The target is DNA gyrase subunit A from Nocardioides, possibly a single domain of it: MTFGRSVNDVRNDLRNAQEYIQVIEAILVAANDAHGVLDVVLLASGQPAARRALEEQYGLTEMQATAVLDMQLGRLNAVDVAEFERHYQELVERVATLTAELAAR

The starting binder is an antibody Fv, with VH and VL each numbered sequentially: VH: QVQLVQSGAEVKKPGSSVKVSCKASGGYFRSMVISWVRQAPGQGLEWMGSISVKYDTTNYAQKFQGRVTITADESTSTAYMELSSLRSEDTAVYYCARQQLYRFEHWGQGTLVTVSS VL: DIQMTQSPSSVSASVGDRVTITCRASQGISVKLNWYQQKPGKAPKLLIYAAALLQSGVPSRFSGSGSGTDFTLTISSLQPEDFATYYCQQYYSGYTFGQGTKVEIK

This is the structural model for those sequences.
């Protein structure tokens, strides 16, 4: 039983989940090809060029490419990557639930 | 922006083989997972298999196991799909697609393979 | 193998209409379903991924919903450029596409 949540509360939760999914997708793209991401960065003629190259080569938004550039290399260990994947699956399931809740109202 | 360009149309006889190429540009080819999807005339889409270029590992749909071979050549940024023992029902448009996070965002233009005697 | 069954097989609709297409999986697939649009002579284009997430650059009139076995693609107000065939695709185990739903102008 959901306790009296407003439509605006559900919409806010949905928006927040969708935004966080964008960040985690960028992290997972980088984790799946860390060597390729580093190659792009090492060959770039500055941070703006590196960001644009990541956008083009990995299909990332400007915000997502910035998140990759700002990501800590230490987070690429197997335990943290598995946790990002788990959280991603939870978030995509949560989006489906919130979408269904809005459609029923 | 990733672009995938495929080889041209082919006409083949039953019992022969076809090898379709898919050249990637605008991305880091080694990081790609390339899938092959076909579409018979007037029919739906059918996934055939994929290759992880980095690990040189393939995954084939059970229907095509034993008849399909997917390879990649890093030096030319090109993936290949070879289908052997062709039959008339293999007449289709064959697409390559870059797979990322379990979805196909970038597709080649398709290659028509016609199998007729 | 997970079978994906779409309905209807075709729909005739007018510009501005709300169009609903359904896709049913032969077993539960959670939210692991994508929707594609394909125009004649062209490769498919990804619209919706993970059941309800809108792909970048896709108009907001497209939406997806569902989980488990039953999924829906909705076009809230059909536009002339939306005449195409639509395919669902599961990624729970391997990749399987539905047979397609053709949307035609009335």
């Amino acid at each position: 039983m959901t306790f009296g949540r407003s439509v605006n509360d559900v919409r806010n939760d949905l928006r927040n989940a969708q935004e966080y999914i964008q960040v985690i997708e960028a992290i997972l793209v980088a984790a799946n090809d860390a060597h390729g991401v580093l190659d792009v960065v090492l060959l770039a003629s500055g941070q703006p060029a590196a960001r644009r190259a990541l956008e083009e080569q990995y299909g990332l938004t400007e915000m997502q490419a910035t998140a990759v550039l700002d990501m800590q290399l230490g987070r690429l260990n197997a335990v943290d990557v598995a946790e990002f994947e788990r959280h991603y699956q939870e978030l995509v399931e949560r989006v489906a639930t919130l979408t269904a809740e809005l459609a029923a109202r | 922006q990733v672009q995938l360009v495929q080889s041209g149309a082919e006409v083949k006889k039953p019992g022969s083989s076809v090898k379709v190429s898919c050249k990637a540009s605008g991305g880091y080819f080694r990081s790609m997972v390339i899938s092959w999807v076909r579409q018979a005339p007037g029919q739906g889409l059918e996934w055939m298999g994929s290759i992880s270029v980095k690990y040189d590992t393939t995954n084939y749909a059970q229907k095509f196991q034993g008849r399909v071979t997917i390879t990649a050549d890093e030096s030319t940024s090109t993936a290949y799909m070879e289908l052997s023992s062709l039959r008339s029902e293999d007449t289709a448009v064959y697409y390559c697609a870059r797979q990322q996070l379990y979805r196909f965002e970038h597709w080649g233009q398709g290659t028509l393979v016609t199998v007729s005697s | 193998d997970i079978q994906m069954t779409q309905s209807p097989s075709s729909v005739s609709a007018s510009v501005g209409d709300r169009v609903t297409i359904t896709c049913r999986a032969s077993q539960g697939i959670s939210v692991k379903l994508n929707w594609y649009q394909q125009k004649p002579g062209k490769a498919p284009k990804l619209l919706i991924y993970a059941a309800a997430l809108l792909q970048s650059g896709v108009p907001s009139r497209f939406s997806g919903s569902g989980s488990g076995t039953d999924f829906t693609l909705t076009i809230s107000s059909l536009q002339p450029e939306d005449f195409a065939t639509y395919y669902c695709q599961q990624y729970y185990s391997g990749y399987t596409f539905g047979q397609g739903t053709k949307v035609e102008i009335k």

The site is mostly helical. It mixes hydrophobic target residues, such as Ile21, Val29 and Val92, with acidic ones, such as Glu25, Asp33 and Glu93. All structures and binding outcomes here are computed estimates, and none has been measured.

Does VL Leu53Ser strengthen binding to the target? No, predicted binding gets weaker. In CDR-L2, Leu53 rests against the target's Ile21, Val92 and Val95, while the serine candidate cannot be placed reliably. A small polar side chain probably leaves this hydrophobic patch poorly covered.

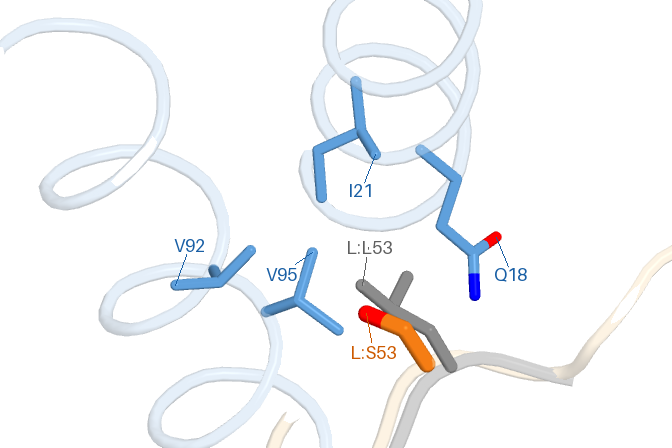
VL Leu53Ser beside target Gln18, Ile21, Val92 and Val95, with the old side chain gray, the new one orange and the target's residues blue. Dashes in these pictures mark polar contacts in a single prediction; some don't hold up in repeat predictions, and the text doesn't count them.

What, is the predicted effect of VH Ser31Lys? Decline. Ser31 in CDR-H1 sits against the target's Asp33, so lysine might seem a natural partner, yet no dependable pose emerges. The longer side chain may not fit.

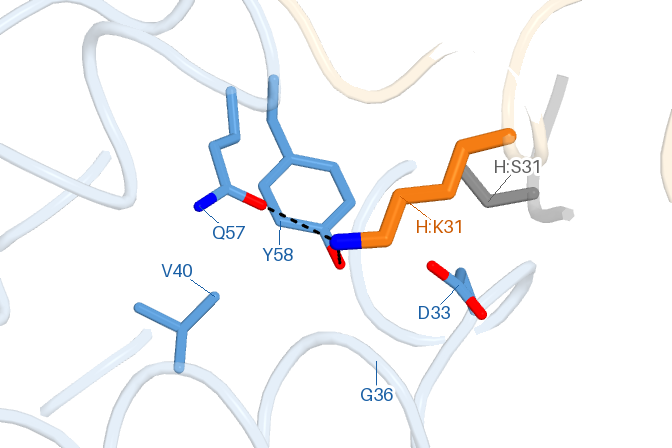
VH Ser31Lys with target Asp33, Gly36, Val40, Gln57 and Tyr58.

True or false: VH Tyr28Arg makes the antibody a weaker binder? False, it is predicted to become stronger, and this candidate becomes the baseline. Like the tyrosine, this CDR-H1 arginine lies against the target's Asp33 and Gly36, but it adds a salt bridge to Asp33, a plausible source of the gain. VH Tyr102 also picks up a hydrogen bond to target Glu85.

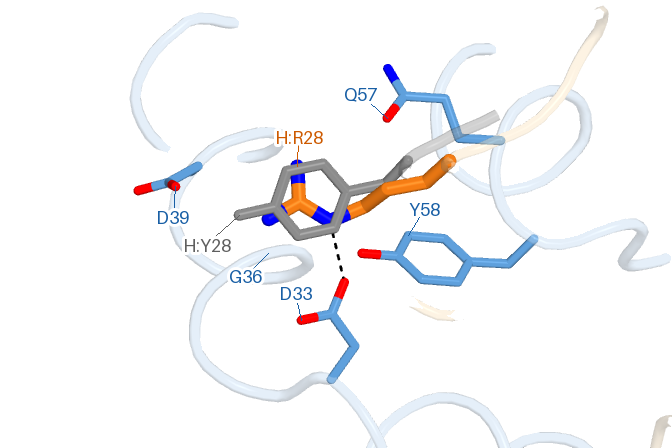
VH Tyr28Arg with target Asp33, Gly36, Asp39, Gln57 and Tyr58.

Would VH Glu105Arg compromise the hold on the target? Unlikely; the modelled hold stays about the same, and the baseline stands. Glu105 in CDR-H3 has no lasting contact, and arginine only grazes the target's Tyr58 and Gly59, while VH Gln100 loses its packing against target Val29.

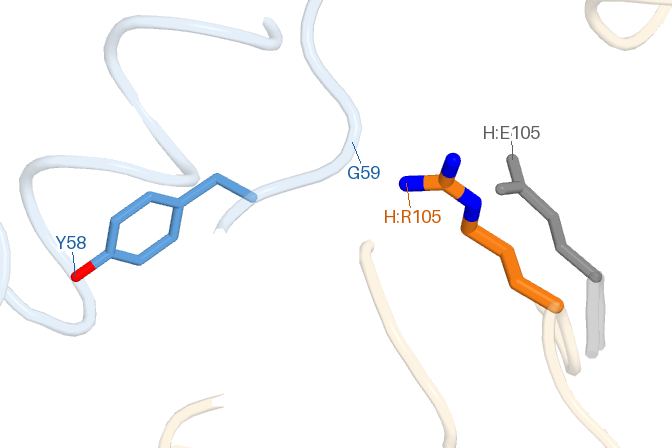
VH Glu105Arg near target Tyr58 and Gly59.

Does VH Tyr102His strengthen binding? No, predicted binding is about level, so tyrosine stays. Histidine gives up this CDR-H3 position's hydrogen bond to target Glu85. Meanwhile, VH Arg28 gains a salt bridge to target Asp39 and loses packing against Asp33. Either the changes offset each other or the Glu85 bond contributes little.

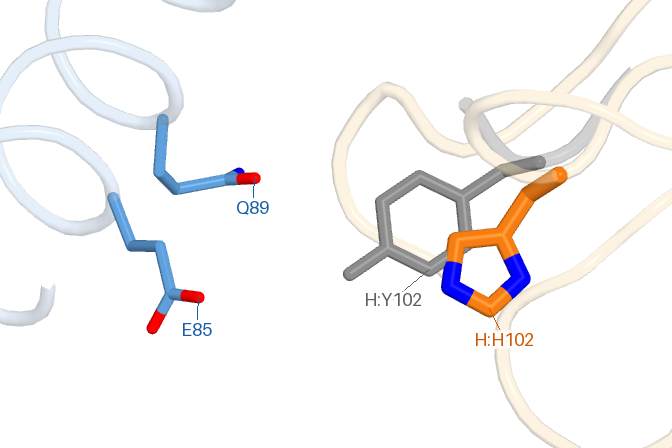
VH Tyr102His near target Glu85 and Gln89.

Which word sums up the computed effect of VL Tyr92Asp? Improvement, and the mutation joins VH Tyr28Arg in the baseline. Neither tyrosine nor aspartate at this CDR-L3 position touches the target consistently, so the contacts do not explain the gain.

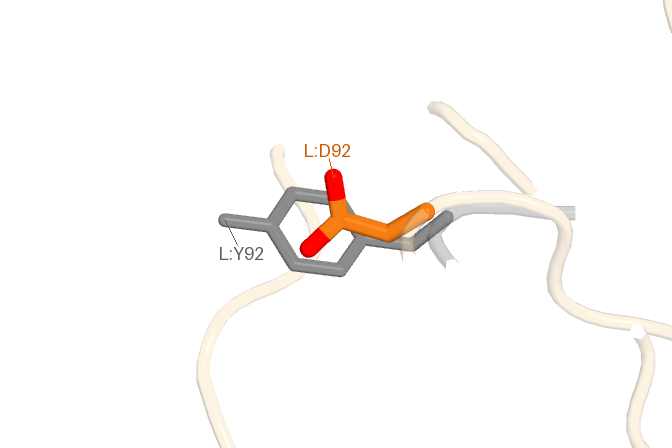
VL Tyr92Asp, with no target residue close enough to draw.

Is it true that VH Thr57Lys makes a weaker binder? True, the prediction is weaker. This CDR-H2 position has no stable target contact with either residue. Elsewhere, VH Arg28 loses packing against target Asp33, and VH Leu101 against target Leu28. The effect may be indirect, though its route is unclear.

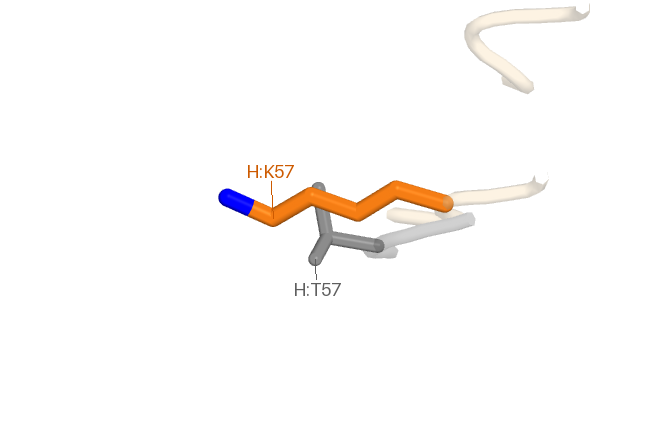
VH Thr57Lys, with no target residue within drawing range.

Would VH Ser31Glu loosen the antibody's grip? Yes, the modelled grip weakens. Glutamate keeps both the serine's backbone hydrogen bond to target Asn32 and its packing against Asp33, so lost contacts are not the explanation. Repulsion from Asp33 could contribute, but since lysine also fares worse, size may matter more than charge.

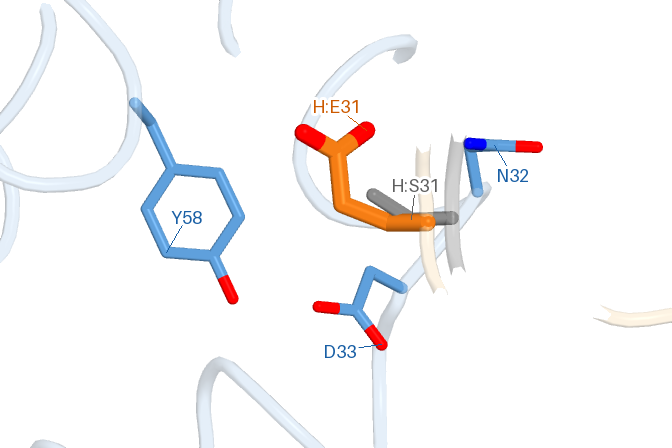
VH Ser31Glu with target Asn32, Asp33 and Tyr58.

Does VH Ser31Trp tighten binding? No, it is predicted to weaken it. Tryptophan still meets target Asp33, but the backbone hydrogen bond to Asn32 disappears. So do the hydrogen bonds from VH Lys54 to the Asn32 backbone and from VH Tyr102 to target Glu85. Positive, negative and aromatic replacements all trail serine, which suggests there is little room here.

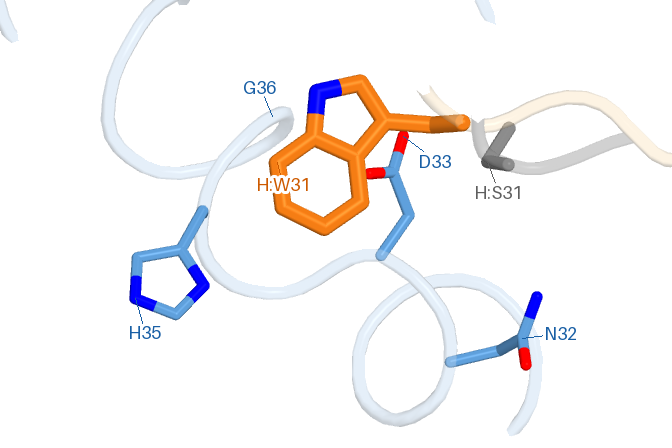
VH Ser31Trp with target Asn32, Asp33, His35 and Gly36.

What does VH Tyr55Asp bring to predicted binding? Improvement, and it is carried into the baseline. This CDR-H2 residue makes no persistent target contact before or after, and VH Arg28 even loses packing against target Asp33. The contacts leave this gain unexplained.

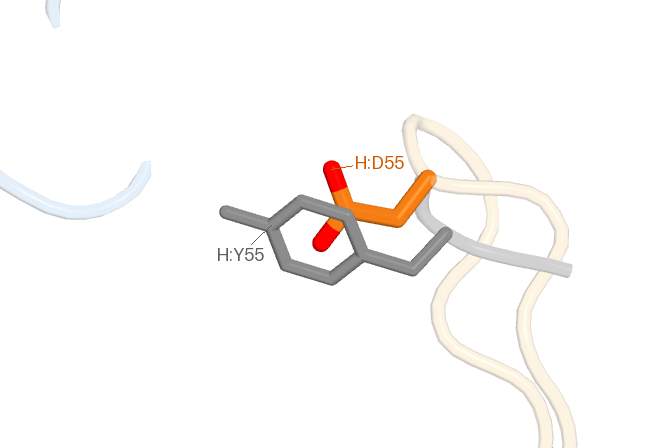
VH Tyr55Asp, with no target residue near enough to show.

True or false: VH Glu105Arg, made on this updated baseline, weakens binding? False; predicted binding barely shifts, and glutamate is retained. Arginine now forms a hydrogen bond to the backbone of target Gly59, where glutamate has no regular partner. An extra bond need not help, perhaps because a flexible side chain gives up freedom and bound water to make it.

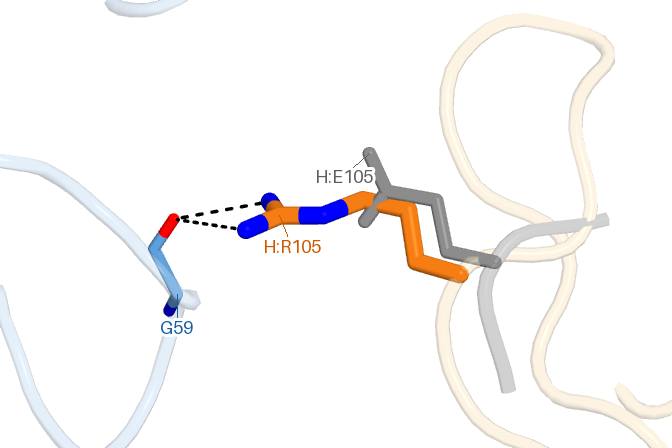
VH Glu105Arg beside target Gly59.

Would VL Lys32Glu compromise the hold? Yes, and the predicted loss is large. Lys32 in CDR-L1 only brushes the target's Gln89, yet the glutamate candidate has no trustworthy pose. That light contact hardly accounts for the drop. Reversing the charge near a helix bearing target Glu85 and Glu93 may introduce repulsion.

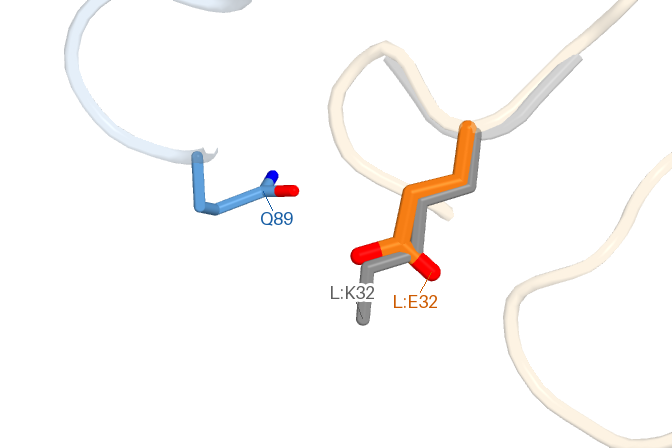
VL Lys32Glu laid onto the earlier design's pose, near target Gln89.

Does VL Ala50Asp strengthen binding? No, computed binding gets weaker. In CDR-L2, aspartate keeps alanine's packing against target Val92 and adds a hydrogen bond to Tyr88. However, VH Arg103 loses its own bond to Tyr88, while VH Arg28 and Leu101 lose packing against target Tyr58 and Leu28, respectively. A charge beside the hydrophobic patch seems to cost more than its new bond repays.

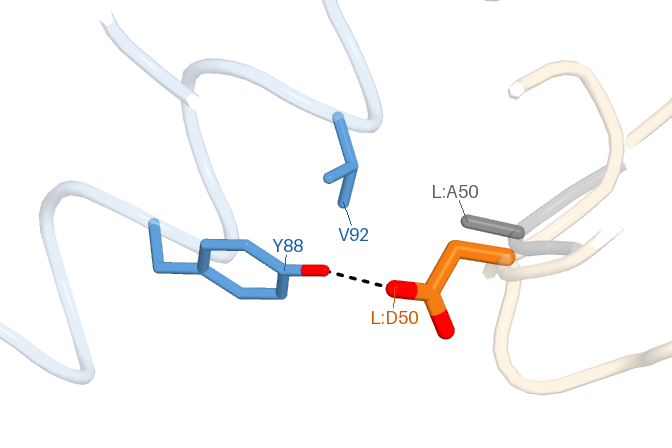
VL Ala50Asp with target Tyr88 and Val92.

What verdict fits the predicted effect of VH Arg103Tyr? Decline, and a steep one. Arg103 in CDR-H3 forms a salt bridge with target Glu25 and a hydrogen bond with Tyr88, whereas tyrosine scarcely reaches Glu25. VH Tyr102 gains packing against Tyr88, but that apparently cannot replace a charged side chain linking two helices.

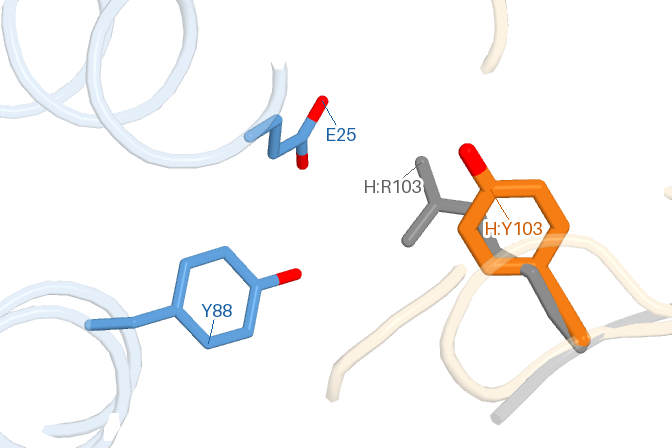
VH Arg103Tyr with target Glu25 and Tyr88.

True or false: VH Leu101Gln makes a weaker binder? True, it is predicted to be far weaker. Leu101 in CDR-H3 nestles against the target's Glu25, Leu28 and Val29, and with glutamine no convincing pose is found. The side chains are similar in size, so the likely problem is a polar amide on a largely hydrophobic surface.

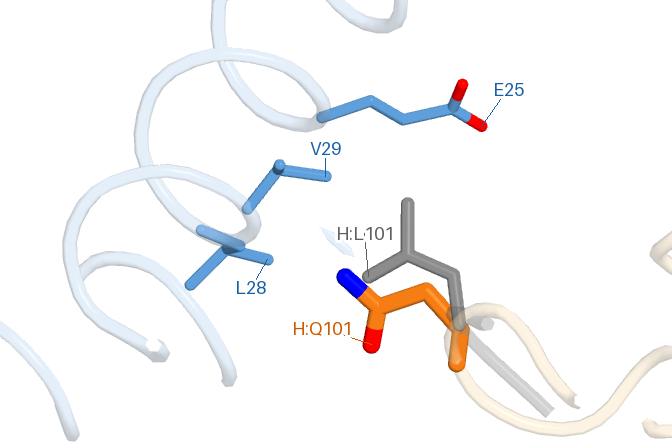
VH Leu101Gln laid onto the earlier design's pose, with target Glu25, Leu28 and Val29.

The best design overall carries VH Tyr28Arg + VL Tyr92Asp + VH Tyr55Asp: VH: QVQLVQSGAEVKKPGSSVKVSCKASGGRFRSMVISWVRQAPGQGLEWMGSISVKDDTTNYAQKFQGRVTITADESTSTAYMELSSLRSEDTAVYYCARQQLYRFEHWGQGTLVTVSS VL: DIQMTQSPSSVSASVGDRVTITCRASQGISVKLNWYQQKPGKAPKLLIYAAALLQSGVPSRFSGSGSGTDFTLTISSLQPEDFATYYCQQYDSGYTFGQGTKVEIK

It is predicted to bind far better than the starting antibody, with moderate confidence in the modelled interface.

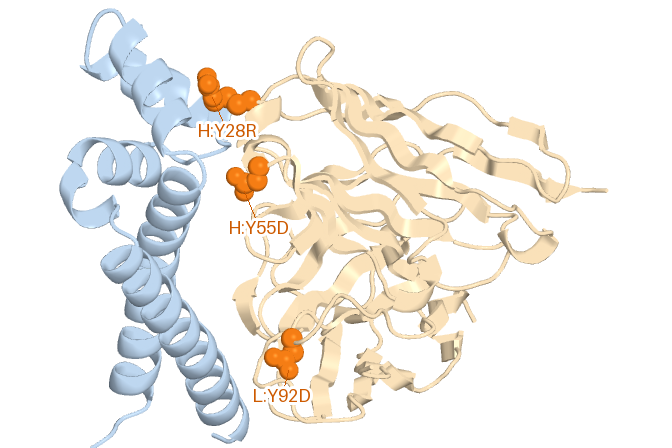
The whole final complex, with the target pale blue, the binder pale orange and side chains that differ from the start as orange spheres.

So what does this target want? The predictions favor hydrophobic side chains on two patches: VH Leu101 against target Leu28 and Val29, and VL Leu53 against target Ile21, Val92 and Val95, with a small, uncharged VL Ala50 alongside.

They also favor well-placed positive charges. VH Arg103 pairs with target Glu25 and bonds to Tyr88. In the final model, VH Arg28 forms salt bridges with target Asp33 and Asp39 and hydrogen bonds with Gln57 and Tyr58. Lysine is much preferred to glutamate at VL 32. Outside the direct contacts, aspartate outperforms tyrosine at VH 55 and VL 92, for reasons that remain unclear.

The predictions argue against polar replacements on the hydrophobic patches, large side chains in place of VH Ser31, and removing the positive charge at VH 103. They also discourage adding positive charge indiscriminately: despite the acidic site, it brings no computed gain at VH 105 and a loss at VH 31 and 57.